Redesigning an antibody Fv against the ArsD repressor, one step at a time

The target is the arsenical resistance operon trans-acting repressor ArsD from Syntrophothermus.
Target sequence: MADEKVLVEVFDGKAVAIGCGCSAPCGSDEGCGADISWKEATEKLACDLSRTYGEKVEVKYVDTREKGIKAYPMIQRLAEVGYPFPIISIGGKPRLAGAIDVEQIQSMLDEVLSA
Starting antibody Fv, the first parent sequence: VH: DVQLQESGPSLVKPSQTLSLTCSVTGDSLDGDGWSWIRKFPGNRLEYMGYVFSSGRARYNPSLKSRISITRDTSKNQYYLDLNSVTTEDTATYYCANLWLGYWGQGTLVTVSA VL: DIVLTQSPATLSVTPGNSVSLSCRASQSVQQVLHWYQQKSHESPRLLIKYAAVRVSGIPSRFRGRGRGTRFRLSINSVETEDFGMYFCQQLLSHPYTFGGGTKLEIK

Co-folded model of the target and the binder:
């Protein structure tokens, strides 16, 4: 079977020190960042996409901190210019950053899968 | 080099449907983020909704019963229909791609008897 | 809906001085916040995306920072072409709401 699954990769990593959304000094984690488990959010995404697309789509969580960001040069470049994690790749190409929006991901998948 | 251009009537009577067209050049509508935004007198911006590349749309809940956003990829155009307008719908209407940062020049639509 | 509150409503500045504009969200938008400039009789122009990523062609005197609920746009050494309206917008949670704007005007 020449079927290929479309791969959705959710890259997680260390936030670049660009600034803080609260009054706290830069470099402080207190009260500034969102405490979202992107691994857990990716697991939920995987369930949601499996319900819609079955075996046509595979979802993978990638913690760039494990191998180091240099193992992922395209992701490294985006993070260095300030794109926030998570960075989401669809079909090997980074497409989204900063949040997991299931409806937006589904729209992109529908486009890719419409062949 | 992407350009967006709004077109449609500048005057609409209350209770009618406001219909606008956005013509896109320099890119195709098979990307995401093709949106309608309006600016009221007094400089308040309101996000109205957008259409996905799939043809699905998302709408601001404040407009959900009155708004429709559709597209025609063969013409590289997308459309706004706003039903049952009142004078409170008087605004400058913009088509835009919010993720890419492209905006049209805007078109003033006045709703008046 | 996430409410974005911009302050001050009007900011008067002499060209050459630096300013900082504030945008506060009613709940966390993480870093998914964009800044726009709108001059009289023009469409909005995207300056900063994702709180801090300057759009290509935007001068380096524009700098964004912030995360969560508090965001700032700094303009170092304001130039005469910088006067106009500035808006923040969040794109984390639909509907993608705008702030009420800050008018930057000559002192």
């Amino acid at each position: 079977m020449a079927d290929e699954k479309v791969l959705v990769e959710v890259f997680d990593g260390k936030a670049v020190a660009i600034g803080c959304g609260c009054s706290a000094p830069c470099g402080s984690d207190e009260g500034c960042g969102a405490d979202i488990s992107w691994k857990e959010a990716t697991e939920k995404l995987a369930c949601d996409l499996s319900r819609t697309y079955g075996e046509k789509v595979e979802v993978k969580y990638v913690d760039t901190r494990e191998k180091g960001i240099k193992a992922y040069p395209m992701i490294q470049r985006l993070a260095e210019v300030g794109y926030p994690f998570p960075i989401i790749s669809i079909g090997g190409k980074p497409r989204l950053a900063g949040a997991i929006d299931v409806e937006q991901i589904q729209s992109m998948l529908d486009e890719v899968l419409s062949a | 080099d992407v350009q967006l251009q709004e077109s449609g009537p500048s005057l609409v009577k209350p209770s009618q449907t406001l219909s606008l067209t956005c013509s896109v050049t320099g890119d195709s509508l098979d990307g995401d983020g093709w949106s309608w935004i309006r600016k009221f007198p007094g400089n308040r911006l309101e996000y109205m909704g957008y259409v996905f590349s799939s043809g699905r749309a998302r709408y601001n809940p404040s407009l959900k019963s009155r708004i429709s956003i559709t597209r025609d990829t063969s013409k590289n155009q997308y459309y706004l229909d706003l039903n049952s307008v009142t004078t409170e719908d008087t605004a400058t209407y913009y088509c835009a791609n919010l993720w890419l940062g492209y905006w049209g020049q805007g078109t003033l639509v006045t709703v008046s008897a | 809906d996430i409410v974005l509150t911009q302050s001050p409503a009007t900011l008067s500045v002499t060209p050459g001085n630096s300013v900082s504009l504030s945008c506060r969200a009613s709940q966390s938008v993480q870093q998914v916040l964009h800044w726009y400039q709108q001059k009289s009789h023009e469409s909005p122009r995207l300056l900063i995306k994702y709180a801090a990523v300057r759009v290509s062609g935007i001068p380096s005197r524009f700098r964004g920072r912030g995360r969560g609920t508090r965001f700032r746009l700094s303009i170092n050494s304001v130039e005469t072409e910088d006067f106009g309206m500035y808006f923040c917008q969040q794109l984390l949670s639909h509907p993608y709401t705008f702030g009420g704007g800050t008018k930057l005007e000559i002192k």
Every structure and every outcome below comes from computation; nobody has measured binding here, so each effect is a prediction. Numbering is sequential along each chain; H: and L: mark the binder's heavy and light chains, and target residues carry no prefix.

1. Q: Does the H:Asp30→Tyr, H:Asp32→Thr, L:Val32→His variant show enhanced predicted affinity over the parent sequence? A: No, it is predicted to be greatly diminished, and the parent stays. In the parent, H:Asp30 and H:Asp32 (CDR-H1) only graze the target's Glu111 and Met108, while L:Val32 (CDR-L1) sits against Gly98. The variant's model is too uncertain to read new contacts. One possible reason is that histidine is bulkier and more polar than the valine it replaces.

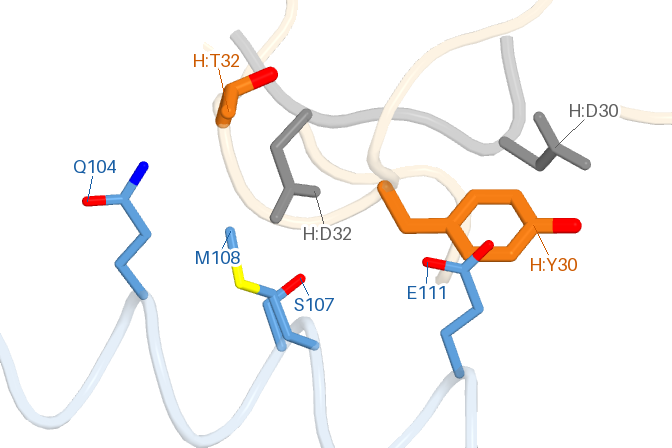
H:Asp30→Tyr and H:Asp32→Thr laid onto the earlier pose near target Gln104, Ser107, Met108 and Glu111, with old side chains gray, new ones orange and target residues blue. Only one of the repeated predictions is pictured each time, with dashes for its possible hydrogen bonds; some don't hold up in repeat predictions, and the text doesn't count them.

2. Q: Do L:Ser28→Gly and L:Tyr50→Phe together strengthen the predicted binding of the binder to the target? A: No, predicted binding gets much weaker, and the parent is kept. L:Ser28 (CDR-L1) has no steady target contact. L:Tyr50 (CDR-L2) packs against the target's Tyr83, Pro84 and Ala97, and phenylalanine removes only its hydroxyl. The listed contacts don't explain so large a drop, and the variant's own pose can't be trusted.

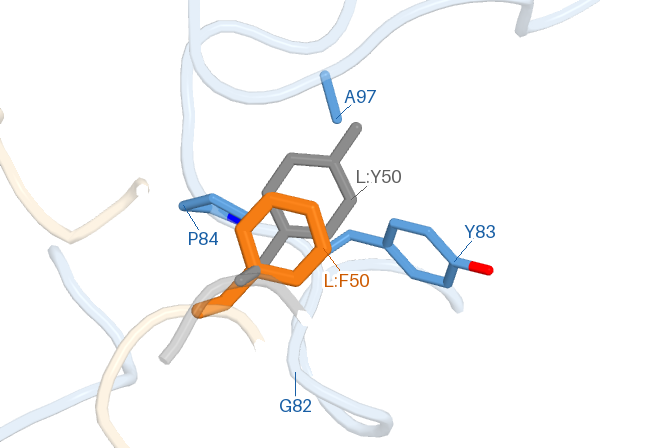
L:Tyr50→Phe beside target Gly82, Tyr83, Pro84 and Ala97.

3. Q: Real talk, is the pair H:Phe52→Arg and L:Val53→Ala bad news for predicted binding? A: Yes, predicted binding suffers badly, so neither substitution is carried forward. H:Phe52 (CDR-H2) lies on the target's Gln104 and Ser107, and L:Val53 (CDR-L2) covers Val81, Gly82 and Tyr83. No reliable pose emerges for the variant. Probably the loss of nonpolar surface matters, since arginine is charged and alanine is small, but the two effects can't be separated.

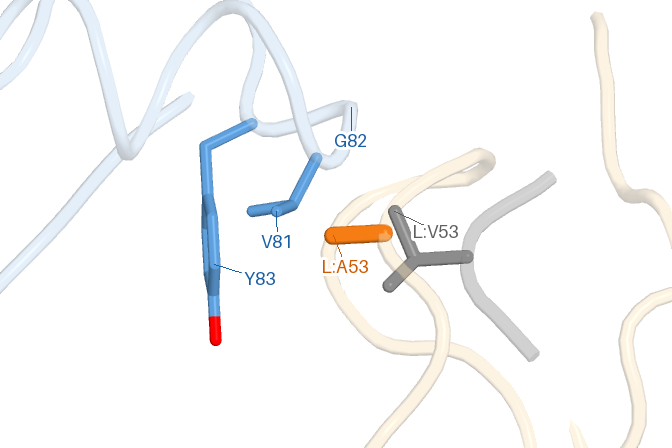
L:Val53→Ala beside target Val81, Gly82 and Tyr83.

4. Q: Would H:Asp30→Gly, H:Asp32→Thr and H:Ser53→Asn be a gain or a loss for predicted binding to the target? A: A gain, by prediction, and all three enter the new parent sequence. H:Gly30 lightly touches the target's Arg95 and Glu111, H:Thr32 lightly touches Gln104 and Ser107, and H:Asn53 (CDR-H2) keeps a hydrogen bond to Glu111. H:Arg58 loses its salt bridge with Asp101. Removing two acids near acidic Glu111 may ease repulsion, though the trio is untested apart.

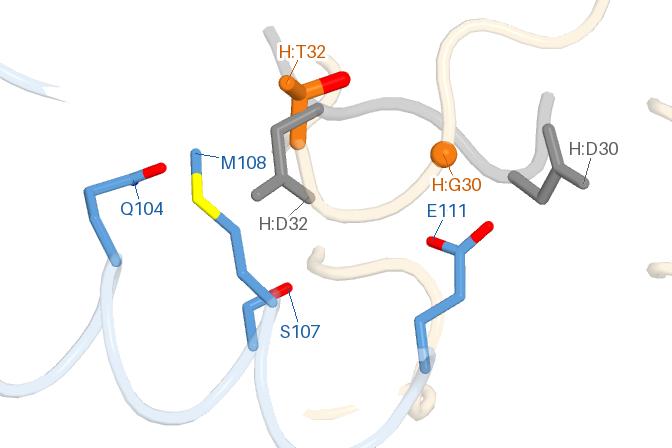
H:Asp32→Thr and H:Asp30→Gly near target Gln104, Ser107, Met108 and Glu111.

5. Q: If H:Gly30→Ala and H:Arg56→Met were adopted, would they be worth keeping for predicted binding? A: No, predicted binding declines with them, and the parent stands. On paper the contacts grow: the backbone of H:Ala30 hydrogen-bonds to the target's Arg95, and H:Met56 (CDR-H2) packs on Glu103, which H:Arg56 only brushed. A plausible cost is the lost positive charge beside acidic Glu103.

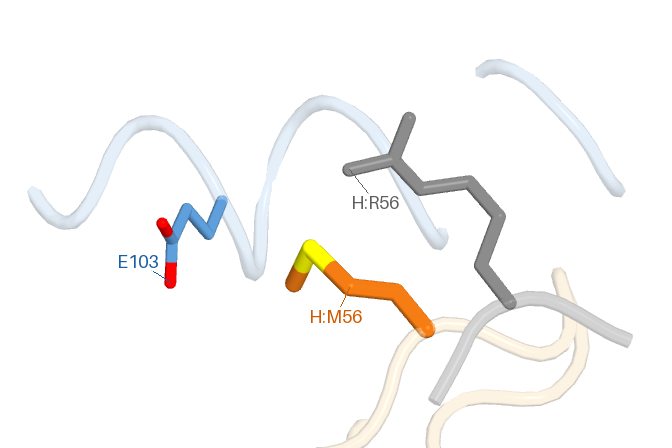
H:Arg56→Met beside target Glu103.

6. Q: Does the H:Gly30→Asp, H:Phe52→Tyr variant show enhanced predicted affinity over the parent sequence? A: No, it is predicted to be comparable, and the parent is unchanged. H:Asp30 touches the target's Arg95 and Glu111 as lightly as glycine did. H:Tyr52 gains a hydrogen bond to Gln104 and packs on Ser107, Met108 and Glu111, but gives up packing on Glu103 and Gln104. The backbone of H:Gly31 also gains a hydrogen bond to Arg95. Gains and losses may simply cancel.

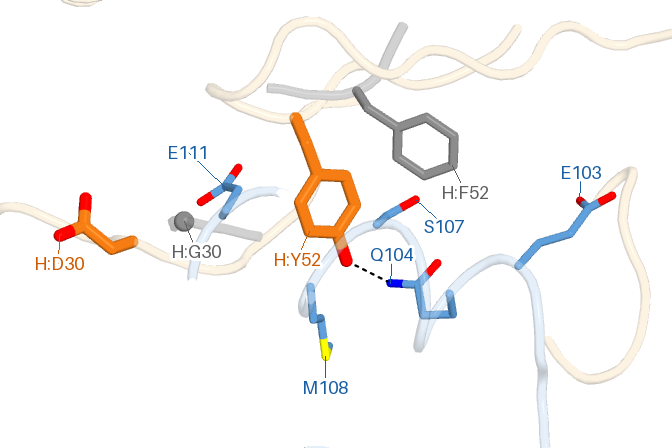
H:Phe52→Tyr and H:Gly30→Asp near target Glu103, Gln104, Ser107, Met108 and Glu111.

7. Q: Do H:Ser54→Asp, L:Ala52→Asp and L:Leu92→Ser strengthen the predicted binding of the binder to the target? A: No, predicted binding gets weaker, and none is kept. H:Asp54 (CDR-H2) forms a salt bridge with the target's Arg95, yet L:Asp52 (CDR-L2) leaves Ile18 and only skims Gly31, Cys32 and Gly33. L:Ser92 (CDR-L3) makes slight contacts with Ala99, Ile100 and Asp101. Putting a charge where alanine met nonpolar Ile18 may hurt, but the whole pose differs, so blame stays shared.

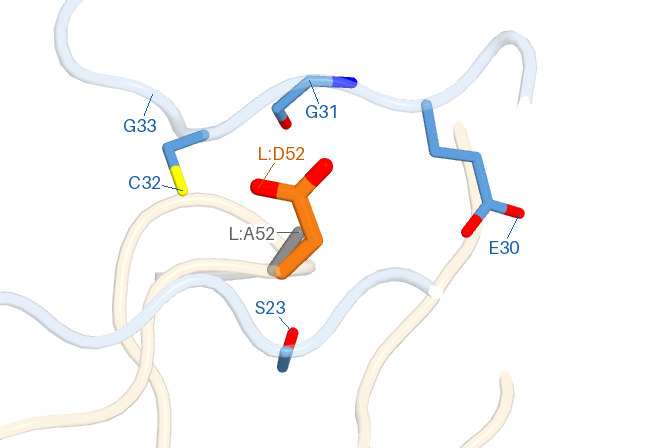
L:Ala52→Asp near target Ser23, Glu30, Gly31, Cys32 and Gly33, with the old binder laid onto the new pose.

8. Q: Real talk, is the set H:Phe52→Ile, H:Ser54→His and H:Arg58→Pro bad news for predicted binding? A: Yes, predicted binding suffers, and the parent remains. H:Ile52 keeps only Ser107 of the target's Glu103, Gln104 and Ser107. H:His54 gains a hydrogen bond to Asp110, and H:Arg71 gains a salt bridge with Glu111. H:Pro58 (CDR-H2), however, can't replace arginine's salt bridge with Glu103, being uncharged, which likely contributes to the loss.

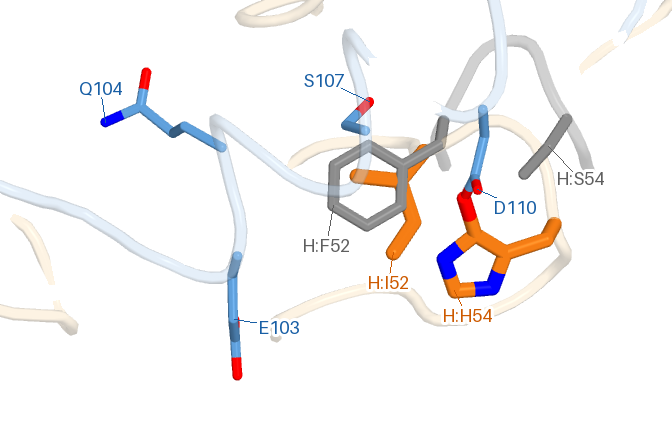
H:Phe52→Ile and H:Ser54→His near target Glu103, Gln104, Ser107 and Asp110.

9. Q: Would H:Gly31→Gln and H:Tyr50→Phe be a gain or a loss for predicted binding to the target? A: A loss, by prediction, so both are dropped. The backbone of H:Gly31 (CDR-H1) hydrogen-bonds to the target's Glu111, whereas H:Gln31 merely touches Met108. H:Tyr50 (CDR-H2) hydrogen-bonds to Glu103; phenylalanine, lacking the hydroxyl, finds no steady contact. A new salt bridge from H:Arg58 to Asp101 apparently doesn't make up for these losses.

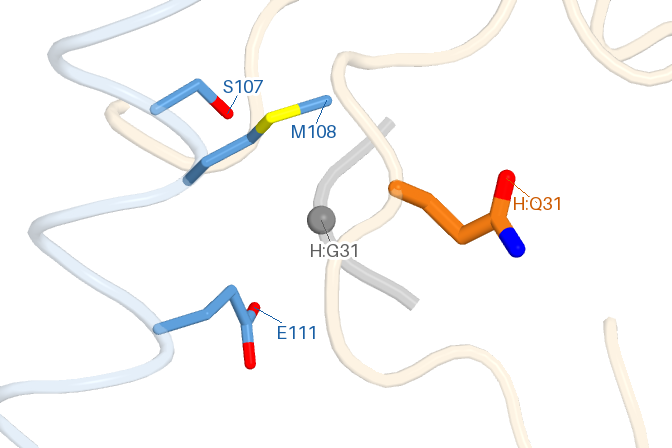
H:Gly31→Gln near target Ser107, Met108 and Glu111.

10. Q: If H:Asn53→Asp and H:Arg58→Lys were adopted, would they be worth keeping for predicted binding? A: No, predicted binding declines with them, and the parent holds. H:Asn53 loses its hydrogen bond to the target's Glu111, perhaps because aspartate brings acid towards acid. H:Lys58 keeps the positive charge but not the salt bridge with Glu103, only grazing Ser107. The pose shifts: the backbone of L:Leu91 gains a hydrogen bond to Gln104, while H:Phe52 leaves Gln104 and L:Val32 leaves Gly98.

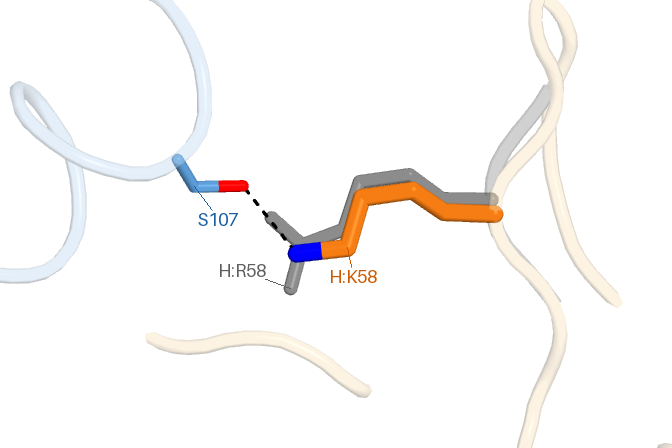
H:Arg58→Lys near target Ser107, with the old binder laid onto the new pose.

11. Q: Does the L:Gln30→Asn, L:Val53→Ile variant show enhanced predicted affinity over the parent sequence? A: Yes, enhanced by prediction, and both substitutions join the parent. L:Gln30 (CDR-L1) packed on the target's Trp38; L:Asn30 instead hydrogen-bonds to the backbone of Phe85 and Gly98. L:Ile53 still covers Val81, Gly82 and Tyr83, with a larger nonpolar side chain that may suit them. As the pose shifts, the backbone of H:Ser54 bonds to Glu111, H:Arg56 bonds to Gln106, and H:Arg58 swaps Glu103 for Asp101. L:Lys49 stops packing on Tyr83.

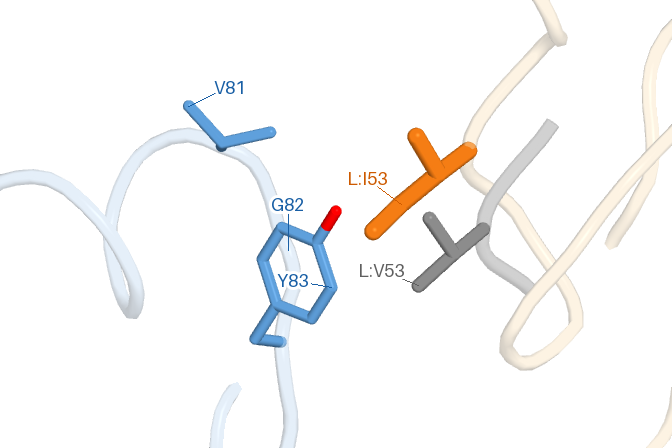
L:Val53→Ile beside target Val81, Gly82 and Tyr83.

12. Q: Do H:Gly31→Lys, H:Tyr50→Trp and H:Asn53→Arg strengthen the predicted binding of the binder to the target? A: No, predicted binding gets weaker, and the parent is retained. H:Lys31 loses backbone hydrogen bonds to the target's Arg95 and Glu111, and its positive charge now sits close to Arg95, a likely source of repulsion. H:Trp50 packs on Gln104, but H:Arg53 barely reaches Glu111. H:Arg58 gains a salt bridge with Glu103 as H:Arg56 loses one, and H:Ser54 loses its backbone bond to Glu111.

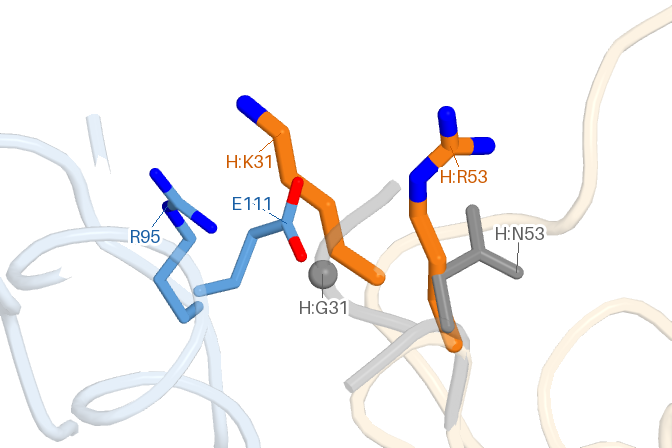
H:Gly31→Lys and H:Asn53→Arg near target Arg95 and Glu111.

13. Q: Real talk, is the trio L:Val32→Phe, L:Lys49→Leu and L:Tyr50→Leu bad news for predicted binding? A: Yes, predicted binding suffers heavily, and the parent stays. L:Val32 packs on the target's Gly98, framework L:Lys49 hydrogen-bonds to Tyr83, and L:Tyr50 packs on Tyr83, Pro84 and Ala97. The variant yields no dependable pose. Leucine can offer neither lysine's polar group nor tyrosine's aromatic ring, which may explain part of the fall.

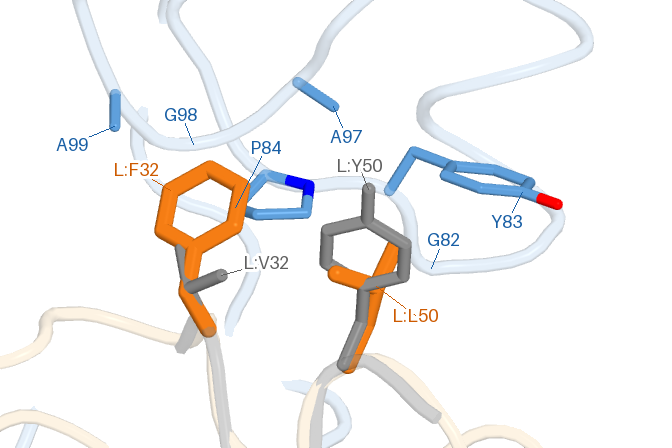
L:Val32→Phe and L:Tyr50→Leu laid onto the earlier pose near target Gly82, Tyr83, Pro84, Ala97, Gly98 and Ala99.

14. Q: Would H:Tyr50→Arg, H:Arg56→Trp and L:Ala52→His be a gain or a loss for predicted binding to the target? A: A loss, by prediction, and nothing is carried forward. H:Arg50 gains a salt bridge with the target's Asp101 and a hydrogen bond to Gln104. But H:Trp56, without arginine's charge, loses salt bridges with Glu103 and Asp110 and its contacts with Gln106 and Ser107, a likely cost. L:His52 moves from Gly19 to Ile18. In the shifted pose, the backbones of H:Asn53 and H:Ser54 both release Glu111.

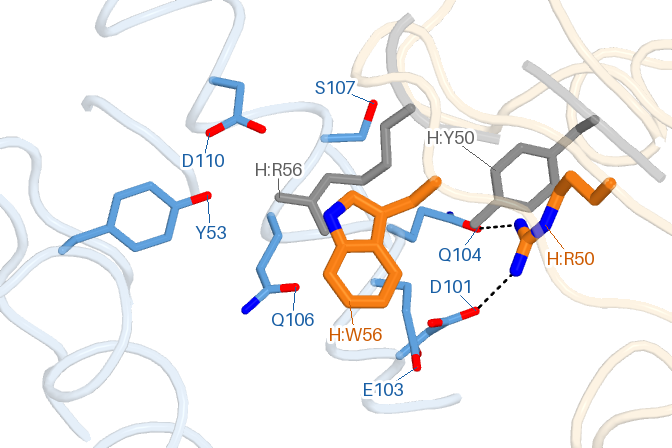
H:Arg56→Trp and H:Tyr50→Arg near target Tyr53, Asp101, Glu103, Gln104, Gln106, Ser107 and Asp110.

15. Q: If H:Arg56→Met and L:Asn30→Trp were adopted, would they be worth keeping for predicted binding? A: No, predicted binding declines sharply with them, and the parent stands. H:Met56 forfeits arginine's salt bridges with the target's Glu103 and Asp110, barely touching Arg95 and Glu111. L:Trp30 packs on Ile36, Trp38 and Ala41 but drops the hydrogen bonds to the backbone of Phe85 and Gly98. Lost charge and polar contacts may both count; the pose is a different one.

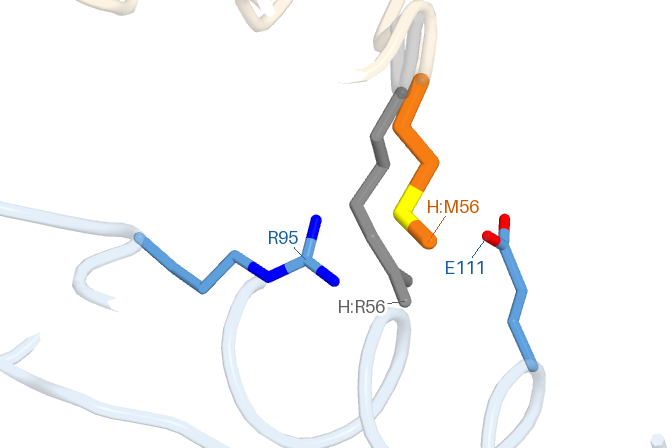
H:Arg56→Met near target Arg95 and Glu111, with the old binder laid onto the new pose.

16. Q: Does the H:Phe52→Asn, L:Tyr50→Asn, L:Leu92→Tyr variant show enhanced predicted affinity over the parent sequence? A: No, it is predicted to be far weaker, and the parent is kept. H:Phe52 packs on the target's Gln104, Ser107, Met108 and Glu111, L:Tyr50 on Tyr83, Pro84 and Ala97, and L:Leu92 on Ala99. The new pose is unreliable. Swapping two aromatic residues for small, polar asparagines is a reasonable suspect.

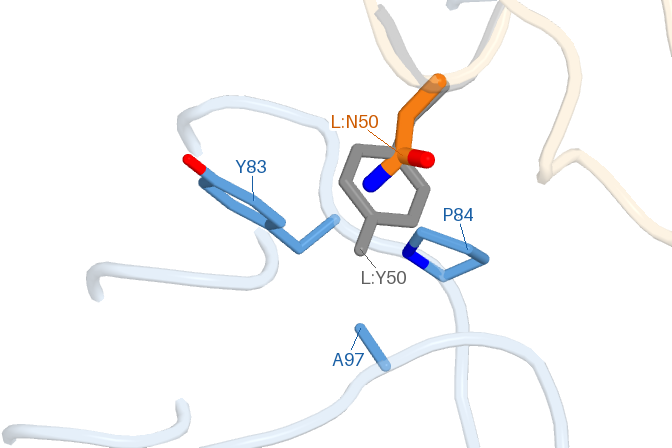
L:Tyr50→Asn laid onto the earlier pose near target Tyr83, Pro84 and Ala97.

17. Q: Do H:Phe52→Tyr and L:Leu92→Phe strengthen the predicted binding of the binder to the target? A: Yes, predicted binding strengthens, and both enter the parent. H:Tyr52 keeps its packing on the target's Gln104, Ser107 and Met108 and adds a hydrogen bond to Gln104, though it leaves Glu111. L:Phe92 still meets Ala99 and now reaches Trp38, where an added aromatic ring may help. H:Arg58 gains a salt bridge with Glu103 while H:Arg56 loses its own.

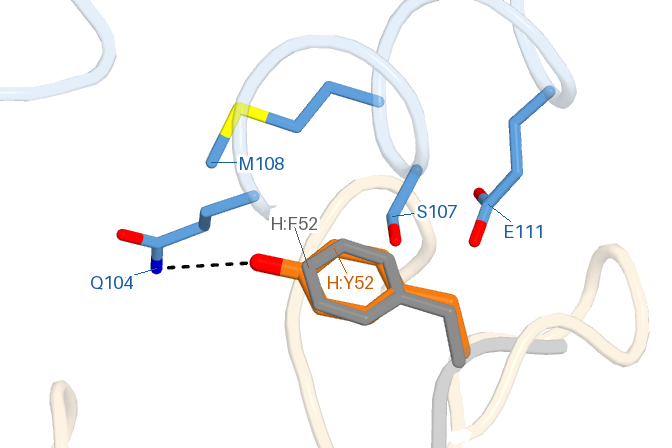
H:Phe52→Tyr near target Gln104, Ser107, Met108 and Glu111.

That last parent is the overall best, predicted to be far better than the start.
Final design: VH: DVQLQESGPSLVKPSQTLSLTCSVTGDSLGGTGWSWIRKFPGNRLEYMGYVYNSGRARYNPSLKSRISITRDTSKNQYYLDLNSVTTEDTATYYCANLWLGYWGQGTLVTVSA VL: DIVLTQSPATLSVTPGNSVSLSCRASQSVNQVLHWYQQKSHESPRLLIKYAAIRVSGIPSRFRGRGRGTRFRLSINSVETEDFGMYFCQQLFSHPYTFGGGTKLEIK

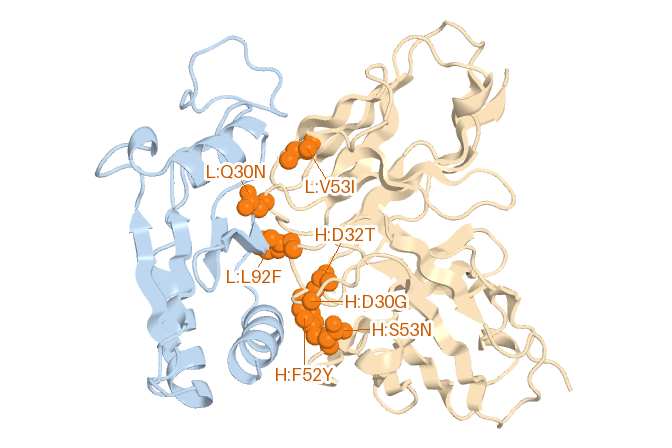
The whole final complex, target pale blue and binder pale orange, with side chains that differ from the start as orange spheres.

What this target wants from a binder

The predictions favor two cooperating patches. On the heavy chain, position 52 calls for an aromatic residue over Gln104, Ser107 and Met108: tyrosine sits in the best design, while arginine, isoleucine and asparagine appear only in losing sets. Positions 56 and 58 favor arginine facing the target's Asp101, Glu103 and Asp110; even lysine at 58 came with a loss. Gly31 and Asn53 are best left alone, as their backbones bond to Glu111.

On the light chain, the predictions favor tyrosine at 50 against Tyr83, Pro84 and Ala97, isoleucine or valine at 53, valine at 32, asparagine at 30 and phenylalanine at 92. Alanine at 52 is safer than aspartate or histidine.

Avoid stripping positive charge from H:56 and H:58, adding it at H:31 near Arg95, or trimming L:50. Extra acid near Glu111 looks risky at H:53, yet H:Asp30 was tolerated beside H:Tyr52. Every substitution was tried in company, so these are leanings about positions, not proven single effects.